The target was an ASCH domain-containing protein from the TACK group.

Target sequence: MRKMKFKLEYLKLLKMGKKRSTIRLEKKYREGEVIYLADTSGRIYGKARVSKIIEKSLNELDDVDALIDGFEDLQELKNALSNIYGEISDRQTIYIYYLDIIGWWKEPT

Starting nanobody binder, numbered sequentially along the chain: QVQLVESGGALVQPGGSLRLSCAASGFNSDKAWMRWYRQAPGKEREWVAGMLFLTNSPSYEDSVKGRFTISRDDARNTVYLQMNSLKPEDTAVYYCNVIYRRQYWGQGTQVTVSS

The two are predicted to dock like this:
Amino acid sequence: MRKMKFKLEYLKLLKMGKKRSTIRLEKKYREGEVIYLADTSGRIYGKARVSKIIEKSLNELDDVDALIDGFEDLQELKNALSNIYGEISDRQTIYIYYLDIIGWWKEPT
Amino acid sequence: QVQLVESGGALVQPGGSLRLSCAASGFNSDKAWMRWYRQAPGKEREWVAGMLFLTNSPSYEDSVKGRFTISRDDARNTVYLQMNSLKPEDTAVYYCNVIYRRQYWGQGTQVTVSS
């Protein structure tokens, strides 16, 4: 079972019901795969199932994608992606991983 | 344009059951994310349950897991919250929330669990 790593603030959003997806540049995980929810140090907080993967170009993201990902709007999402990955082409393939939370064993605090 | 109407709030005894409804109008999208929040007096509004339409995936806050069930009726554009084994701690105003282009809130329905 592999780890999916998040900043601690995003683990909090997942637990608080404010986030149910993550957006990555690589297709690393498979639909139906169970993963550990981990912080950037690899500390495990819970488990989720990858319920759906949607492949898009960056320019196909919209405000609903951003809201499900835990951001206030598309601009905030794009800023966060840019901070993580640097400058990203509008044609860059991205993967939206939707997550079904199985459970939490540790409070992300 | 988007409207959310909650109903079903009532006074019930501890251990009882109640079904809340959230009827939505002004949208029809498989990308919607409908959620229930609650707010007890003097407390912050907290998430209770959600239904992500895209994946047909229910989710629950830990303290209600196993007692509450969220479901959807697409024909009526309505989401339900079945609340079983109710406790005094579940007393709150329950709000429906939807994400569709932006965030929308209902006016709330009062649930009171008391002997």
């Amino acid at each position: 079972m592999r780890k999916m790593k998040f900043k601690l603030e995003y683990l909090k959003l997942l637990k608080m019901g404010k986030k149910r997806s993550t957006i990555r540049l690589e297709k690393k995980y498979r639909e139906g795969e169970v993963i550990y929810l981990a912080d950037t140090s690899g500390r495990i907080y819970g488990k989720a199932r990858v319920s759906k993967i949607i492949e898009k170009s960056l320019n196909e993201l919209d405000d609903v994608d951003a809201l499900i990902d835990g951001f206030e709007d598309l601009q905030e999402l794009k800023n966060a992606l840019s901070n993580i990955y640097g400058e990203i082409s509008d044609r860059q393939t991205i993967y939206i991983y939707y997550l079904d939370i199985i459970g939490w064993w540790k409070e992300p605090t | 344009q988007v409207q959310l109407v909650e109903s079903g709030g009532a006074l019930v005894q501890p251990g009882g059951s109640l079904r809340l409804s959230c009827a939505a109008s002004g949208f029809n999208s498989d990308k919607a994310w409908m959620r229930w929040y609650r707010q007890a007096p003097g407390k912050e509004r907290e998430w209770v349950a959600g239904m992500l339409f895209l994946t047909n995936s229910p989710s629950y806050e830990d303290s209600v897991k196993g007692r509450f069930t969220i479901s959807r009726d697409d024909a009526r554009n309505t989401v339900y919250l079945q609340m079983n084994s109710l406790k005094p701690e579940d007393t709150a105003v329950y709000y429906c929330n939807v994400i569709y282009r932006r965030q929308y809130w209902g006016q709330g329905t009062q649930v009171t669990v008391s002997s």

All structures and binding outcomes described here were computed, and none was measured in an experiment.

The first step changed Leu52 to Ser in the binder's CDR2, where the leucine had rested against the target's Ile68 and Tyr98. The variant was predicted to bind much more weakly. Ser52 made no lasting contact with the target, probably because a short, polar side chain could neither reach nor cover this hydrophobic surface. The starting design remained the template, the best design so far and the basis for the next substitution.

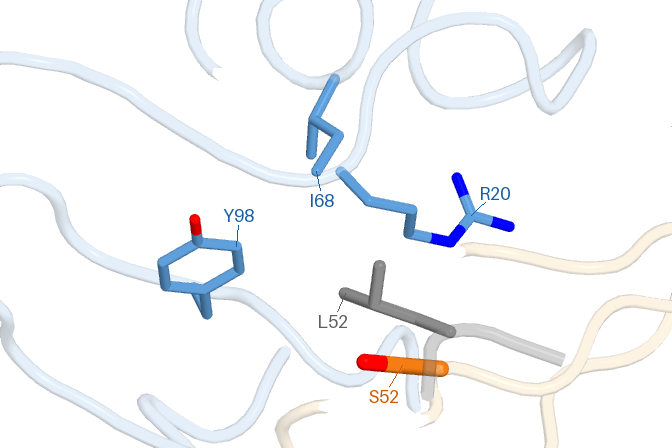
Leu52 to Ser with the target's Arg20, Ile68 and Tyr98, showing the old side chain in gray, the new one in orange and target residues in blue. In every panel, a dashed line is a polar contact in that particular model; the description keeps to bonds found in a majority of the models.

Binder Ser59, also in CDR2, only grazed the target's Arg20. Changing Ser59 to Thr was predicted to impair binding. The threonine lay against Arg20 and formed a hydrogen bond with it, while the binder's Leu52 and Ser57 also gained contacts with that arginine. These additions did not explain the outcome, and serine was retained.

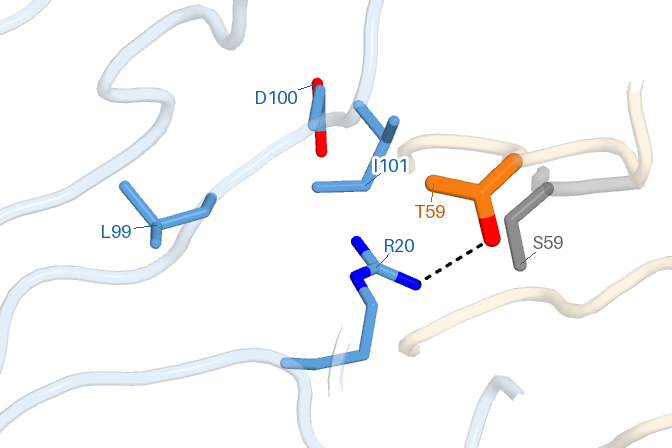
Ser59 to Thr, with the target's Arg20, Leu99, Asp100 and Ile101.

The next substitution, Asn28 to Thr, involved a CDR1 residue that had no stable contact with the target. It was predicted to be neutral. Threonine likewise stayed clear of the target, so exchanging one small polar group for another presumably left the interface undisturbed. The template was unchanged.

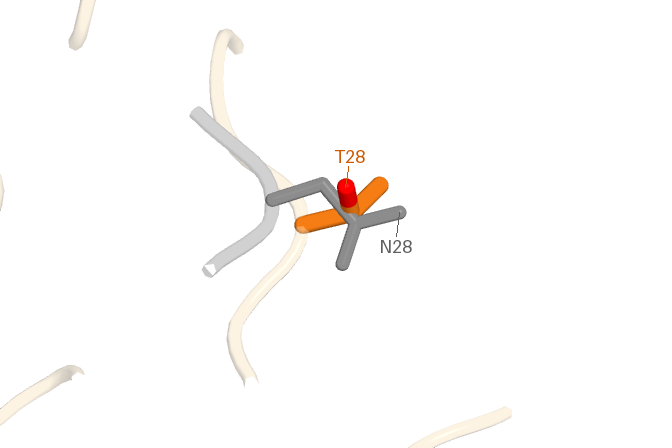
Asn28 to Thr, with no target residue near enough to be drawn.

Leu54 to Phe altered a CDR2 side chain that lay against Lys52 and Tyr98 on the target's strands. The predicted effect was negative. Phenylalanine kept those partners and also reached the target's Ile54, so lost contact was not the cause. A rigid, flat ring may have fitted this surface less comfortably than leucine, which stayed in the template.

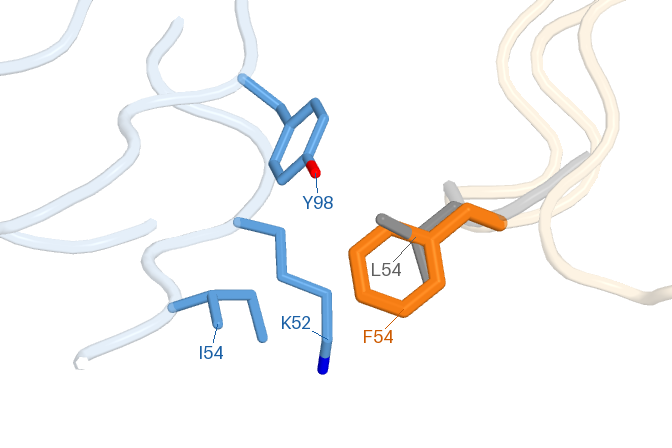
Leu54 to Phe, with the target's Lys52, Ile54 and Tyr98.

In CDR1, binder Lys31 formed a salt bridge with the target's Asp62 and leaned on Val64, while lying near the similarly charged Lys56. With Lys31 to Arg, the design was predicted to bind more tightly. Arginine preserved this arrangement and added a salt bridge to the target's Asp65. Its broad guanidinium group can donate hydrogen bonds in several directions, which probably suited the neighboring carboxylates better than lysine's compact amine. This variant became the template.

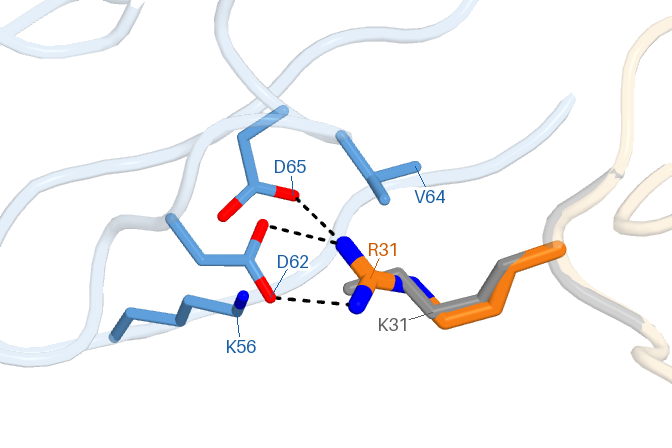
Lys31 to Arg, with the target's Lys56, Asp62, Val64 and Asp65.

The following step introduced Ile99 to Leu in CDR3, at a residue that contacted Leu67 on a target helix. No appreciable change in binding was predicted. The leucine still met Leu67, and the adjacent binder residue, Tyr100, now settled against the target's Val64. The two isomers appeared to offer comparable hydrophobic contact in this setting, and the substitution was not carried forward.

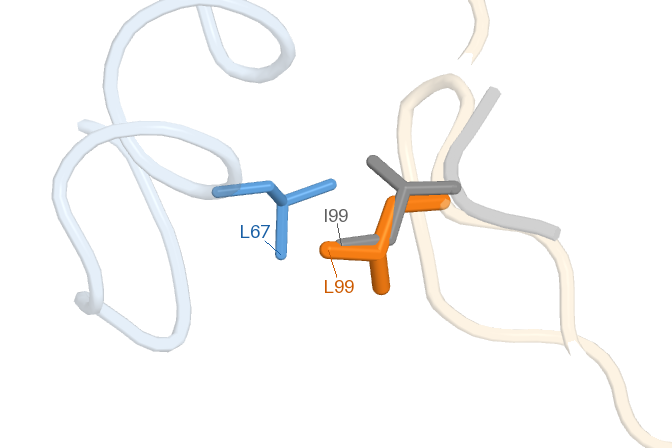
Ile99 to Leu, with the target's Leu67.

In the template itself, binder Tyr100 had no persistent contact with the target. Tyr100 to Ala was predicted to be beneficial. The alanine only brushed the target's Val64, which was too little to account for the gain. Removing a bulky ring that contributed no steady interaction may have let CDR3 sit more easily against the helix. The design carrying both Arg31 and Ala100 became the template.

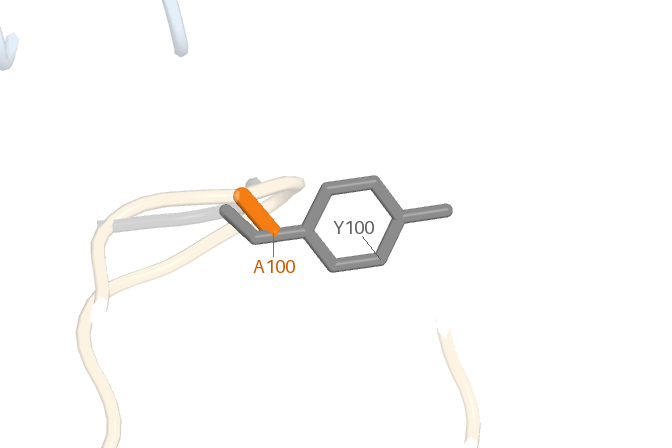
Tyr100 to Ala, with no target residue close enough to appear.

Ser59 to Leu returned to the binder position at the edge of the target's Arg20. This template and its variant were predicted to bind about equally well. Leucine made nonpolar contact with the target's Arg20 and Ile101, and the binder's Leu52 and Ser57 again engaged Arg20. As with threonine, a closer association with this arginine brought no predicted advantage, and Ser59 was kept.

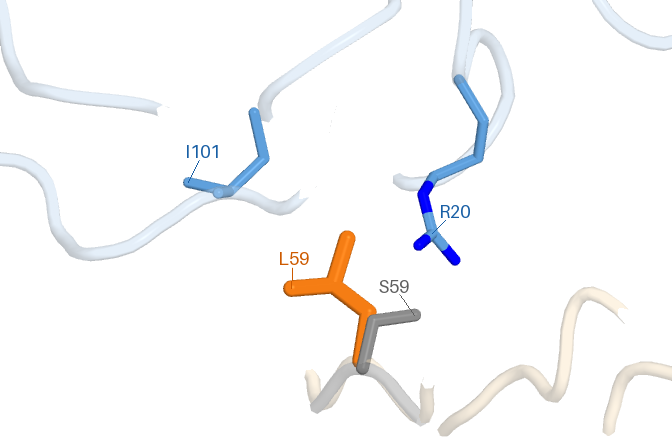
Ser59 to Leu, with the target's Arg20 and Ile101.

Next came Leu52 to Pro, at a binder residue whose steady partner in the current template was the target's Ile68. The substitution was predicted to be strongly deleterious and was discarded. Proline held no contact with the target, and binder Thr55 lost its hold on the target's Lys52 and Tyr98. Proline may have distorted CDR2, but the similar result with serine suggested that losing leucine's hydrophobic reach was the shared cause.

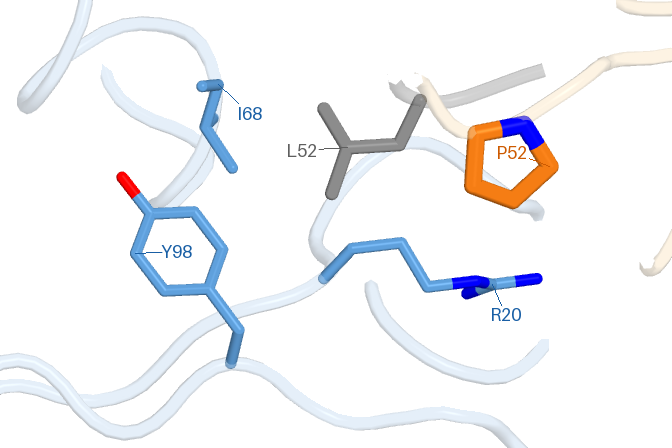
Leu52 to Pro, with the target's Arg20, Ile68 and Tyr98.

Binder Arg35, in CDR1, donated a hydrogen bond to the backbone of Gly17 in a target loop. Arg35 to Ala was predicted to impair binding severely. Alanine could not reach the target, and contacts in CDR2 also lapsed, between binder Leu54 and target Lys52 and between binder Thr55 and target Tyr98. The arginine, which was retained, therefore seemed to help position the wider interface as well as to secure the loop.

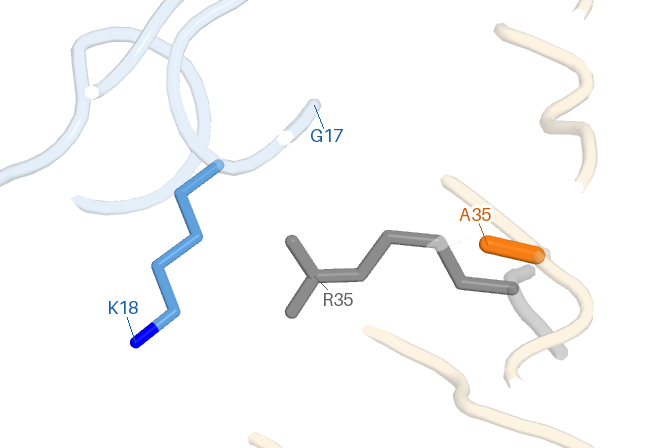
Arg35 to Ala, with the target's Gly17 and Lys18.

Arg31 to Met replaced the binder side chain that bridged to the target's Asp62 and Asp65, rested on Val64 and lay near Lys56. The resulting design was predicted to bind more weakly. Methionine formed no stable contact, even with Val64. Elsewhere, the binder's own Asp62 no longer sat near the target's like-charged Glu107, but any relief was evidently insufficient. Position 31 appeared to need a positive charge as well as length, and arginine stayed.

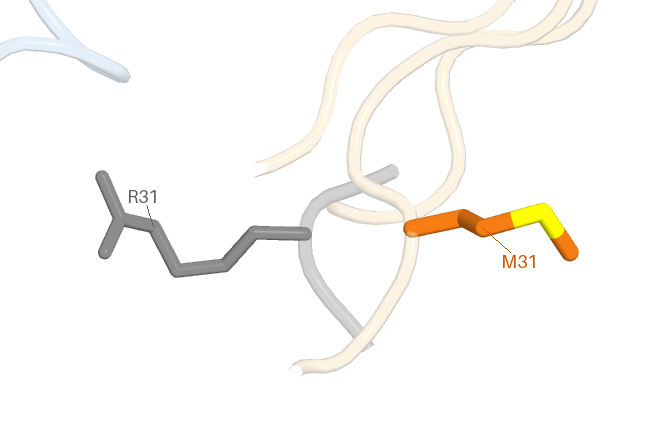
Arg31 to Met, with the old binder superimposed on the new pose and no target residue near enough to be drawn.

The next step was Arg101 to Thr in CDR3, where the arginine skimmed the target's Asp63, Val64 and Leu67. Its predicted effect was negligible. Threonine made the same glancing contacts despite being shorter and uncharged, which suggested that the arginine gained little from the nearby Asp63. The template was left as it was.

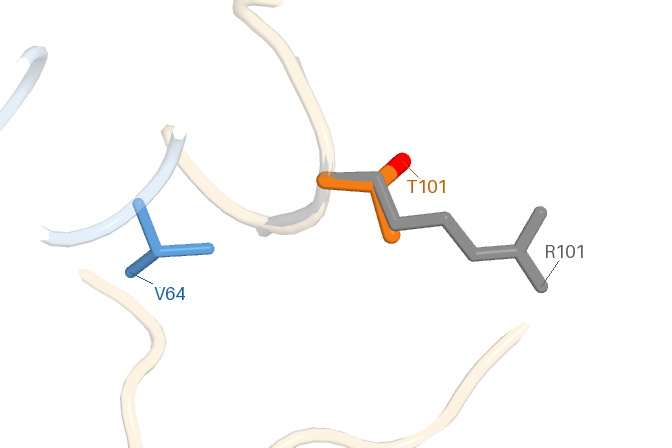
Arg101 to Thr, with the target's Val64.

Ile99 to Leu was then tried again, now beside Ala100, with the binder's isoleucine still lying against the target's Leu67. This time it was predicted to be deleterious. Leucine continued to touch Leu67, so the contacts gave no direct explanation. In the earlier step, Tyr100 had moved onto the target's Val64 and may have offset a poorer leucine fit, a compensation that alanine could not provide. Ile99 was retained.

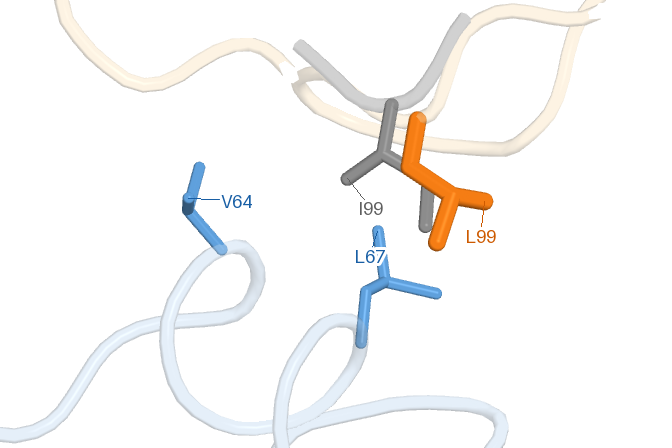
Ile99 to Leu beside Ala100, with the target's Val64 and Leu67.

Leu54 to Phe was also repeated on the current template, in which the binder's leucine still met the target's Lys52 and Tyr98. The predicted effect was again negative. As before, the ring added contact with the target's Ile54 without giving up either partner. The agreement between the two backgrounds suggested a local preference for leucine's size or shape, and the substitution was set aside.

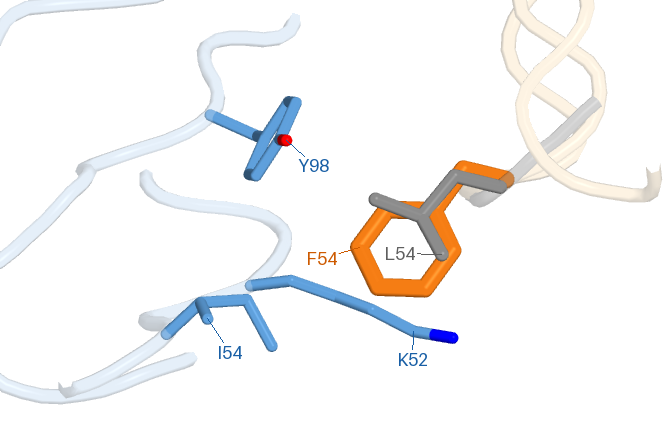
Leu54 to Phe on the current template, with the target's Lys52, Ile54 and Tyr98.

Trp33 to Tyr concerned a CDR1 residue whose broad ring covered the target's Gly17, Lys18, Lys19 and Arg20 and reached Ile68. The substitution was predicted to leave binding essentially unchanged. Tyrosine retained only the packing against Arg20, but it formed a hydrogen bond to the Gly17 backbone. Binder Ser59 also gained a hydrogen bond to Arg20, whereas binder Thr55 lost contact with the target's Tyr98. The new polar interactions may have balanced the reduced packing, and tryptophan remained in the template.

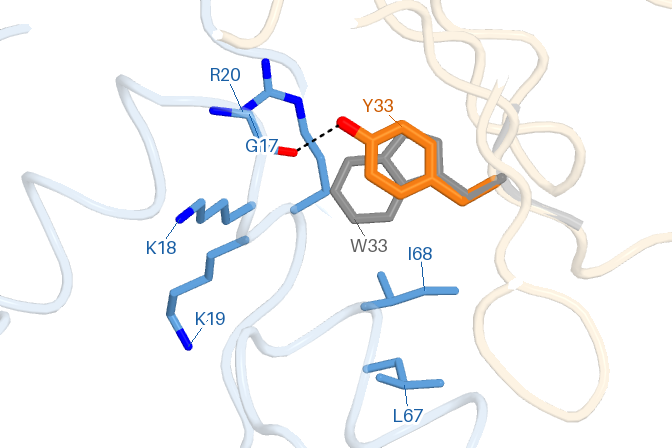
Trp33 to Tyr, with the target's Gly17, Lys18, Lys19, Arg20, Leu67 and Ile68.

Arg35 to Glu reversed the charge of the binder residue that was hydrogen-bonded to the target's Gly17 backbone. The variant was predicted to bind far more weakly and was not kept. No reliable bound arrangement emerged, so its contacts could not be described. A charged glutamate cannot donate a hydrogen bond and would repel a backbone carbonyl. Together with the alanine result, this pointed to a need for a long hydrogen-bond donor, even though the target loop was itself rich in positive charge.

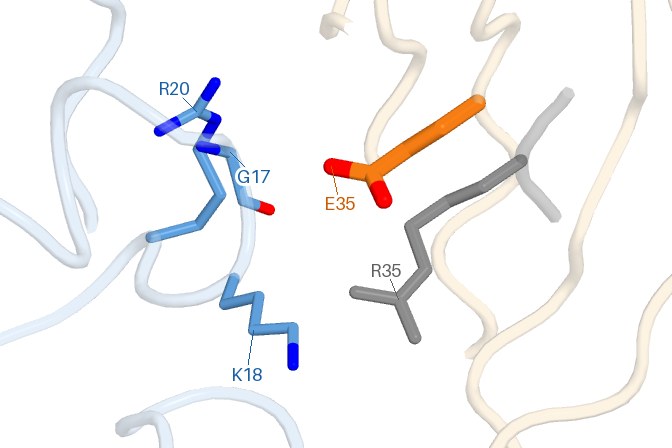
Arg35 to Glu, with the target's Gly17, Lys18 and Arg20.

Ser59 to Phe placed an aromatic ring where the binder's serine had made only faint contact with the target's Arg20. It was predicted to impair binding, and serine was again retained. Phenylalanine lay against the target's Arg20, Leu99 and Asp100. All three replacements at this position had increased contact without a predicted benefit. Size alone did not explain the pattern, since leucine was tolerated and the smaller threonine was not, although threonine had been tried on an earlier template.

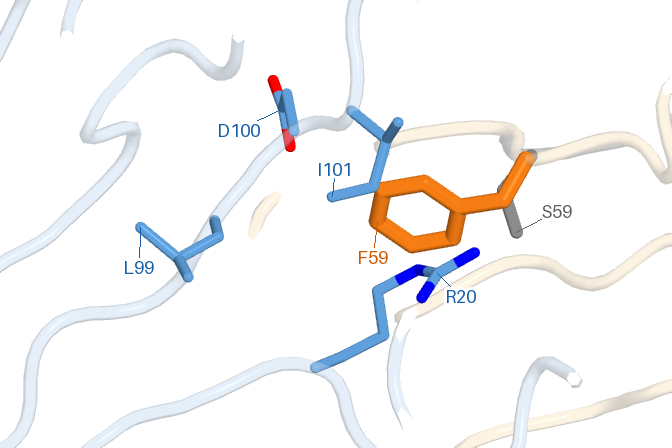
Ser59 to Phe, with the target's Arg20, Leu99, Asp100 and Ile101.

Arg101 to Tyr revisited the CDR3 residue that lightly touched the target's Asp63, Val64 and Leu67. The substitution was predicted to be neutral and was not adopted. Tyrosine remained just as loosely associated with those residues. Because charged, small polar and aromatic side chains all behaved alike, this position probably lay at the margin of the interface.

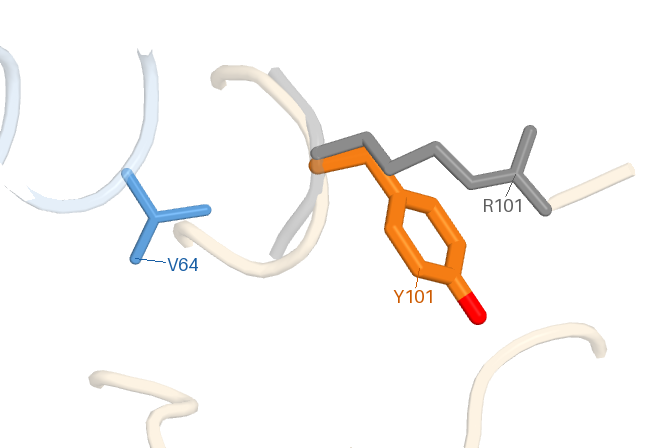
Arg101 to Tyr, with the target's Val64.

The best design overall was the template carrying Lys31 to Arg and Tyr100 to Ala. It was predicted to bind more tightly than the starting nanobody, and its interface was modelled with confidence.

Final binder sequence: QVQLVESGGALVQPGGSLRLSCAASGFNSDRAWMRWYRQAPGKEREWVAGMLFLTNSPSYEDSVKGRFTISRDDARNTVYLQMNSLKPEDTAVYYCNVIARRQYWGQGTQVTVSS

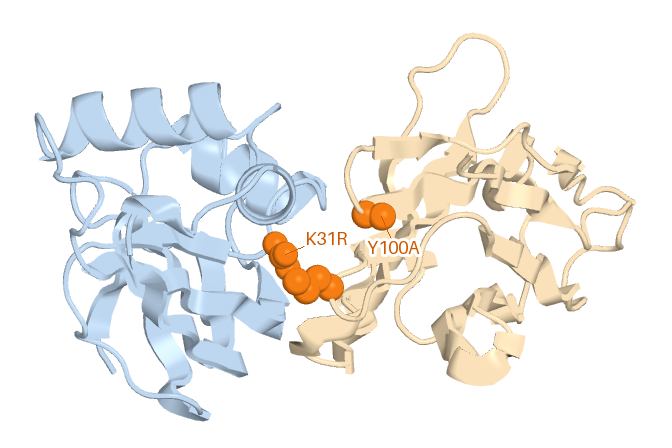
The whole final complex, with the target in pale blue, the binder in pale orange and the side chains that differ from the start as orange spheres.

Taken together, the predictions favored a binder that combined well-placed arginines with aliphatic side chains of moderate size. The largest predicted losses arose at binder positions 35 and 52, which called for arginine to donate a hydrogen bond to the target's Gly17 backbone and for leucine to cover Ile68. At position 31, the target's Asp62 and Asp65 were best served by arginine, ahead of lysine and uncharged methionine. Position 33 accepted either tryptophan or tyrosine against the target loop from Gly17 to Arg20. Leucine was preferred at position 54, against the target's Lys52 and Tyr98. In CDR3, alanine was favored over tyrosine at position 100, and beside it isoleucine at position 99 was the better partner for the target's Leu67.

Other binder residues supported the modelled interface but were never varied. Trp47 lay on the target's Met16 and Gly17, Thr55 met Ser51, Lys52 and Tyr98, Ser57 was hydrogen-bonded to Asp100, and the binder's Asp62 paired with Lys15. Binder positions 28 and 101 tolerated the substitutions tried but offered no predicted gain. The predictions argued against shortening or reversing the charge of Arg35, placing serine or proline at position 52, and removing the charge at position 31. They also disfavored phenylalanine at position 54 and threonine or phenylalanine at position 59, where added contact with the target came with weaker predicted binding.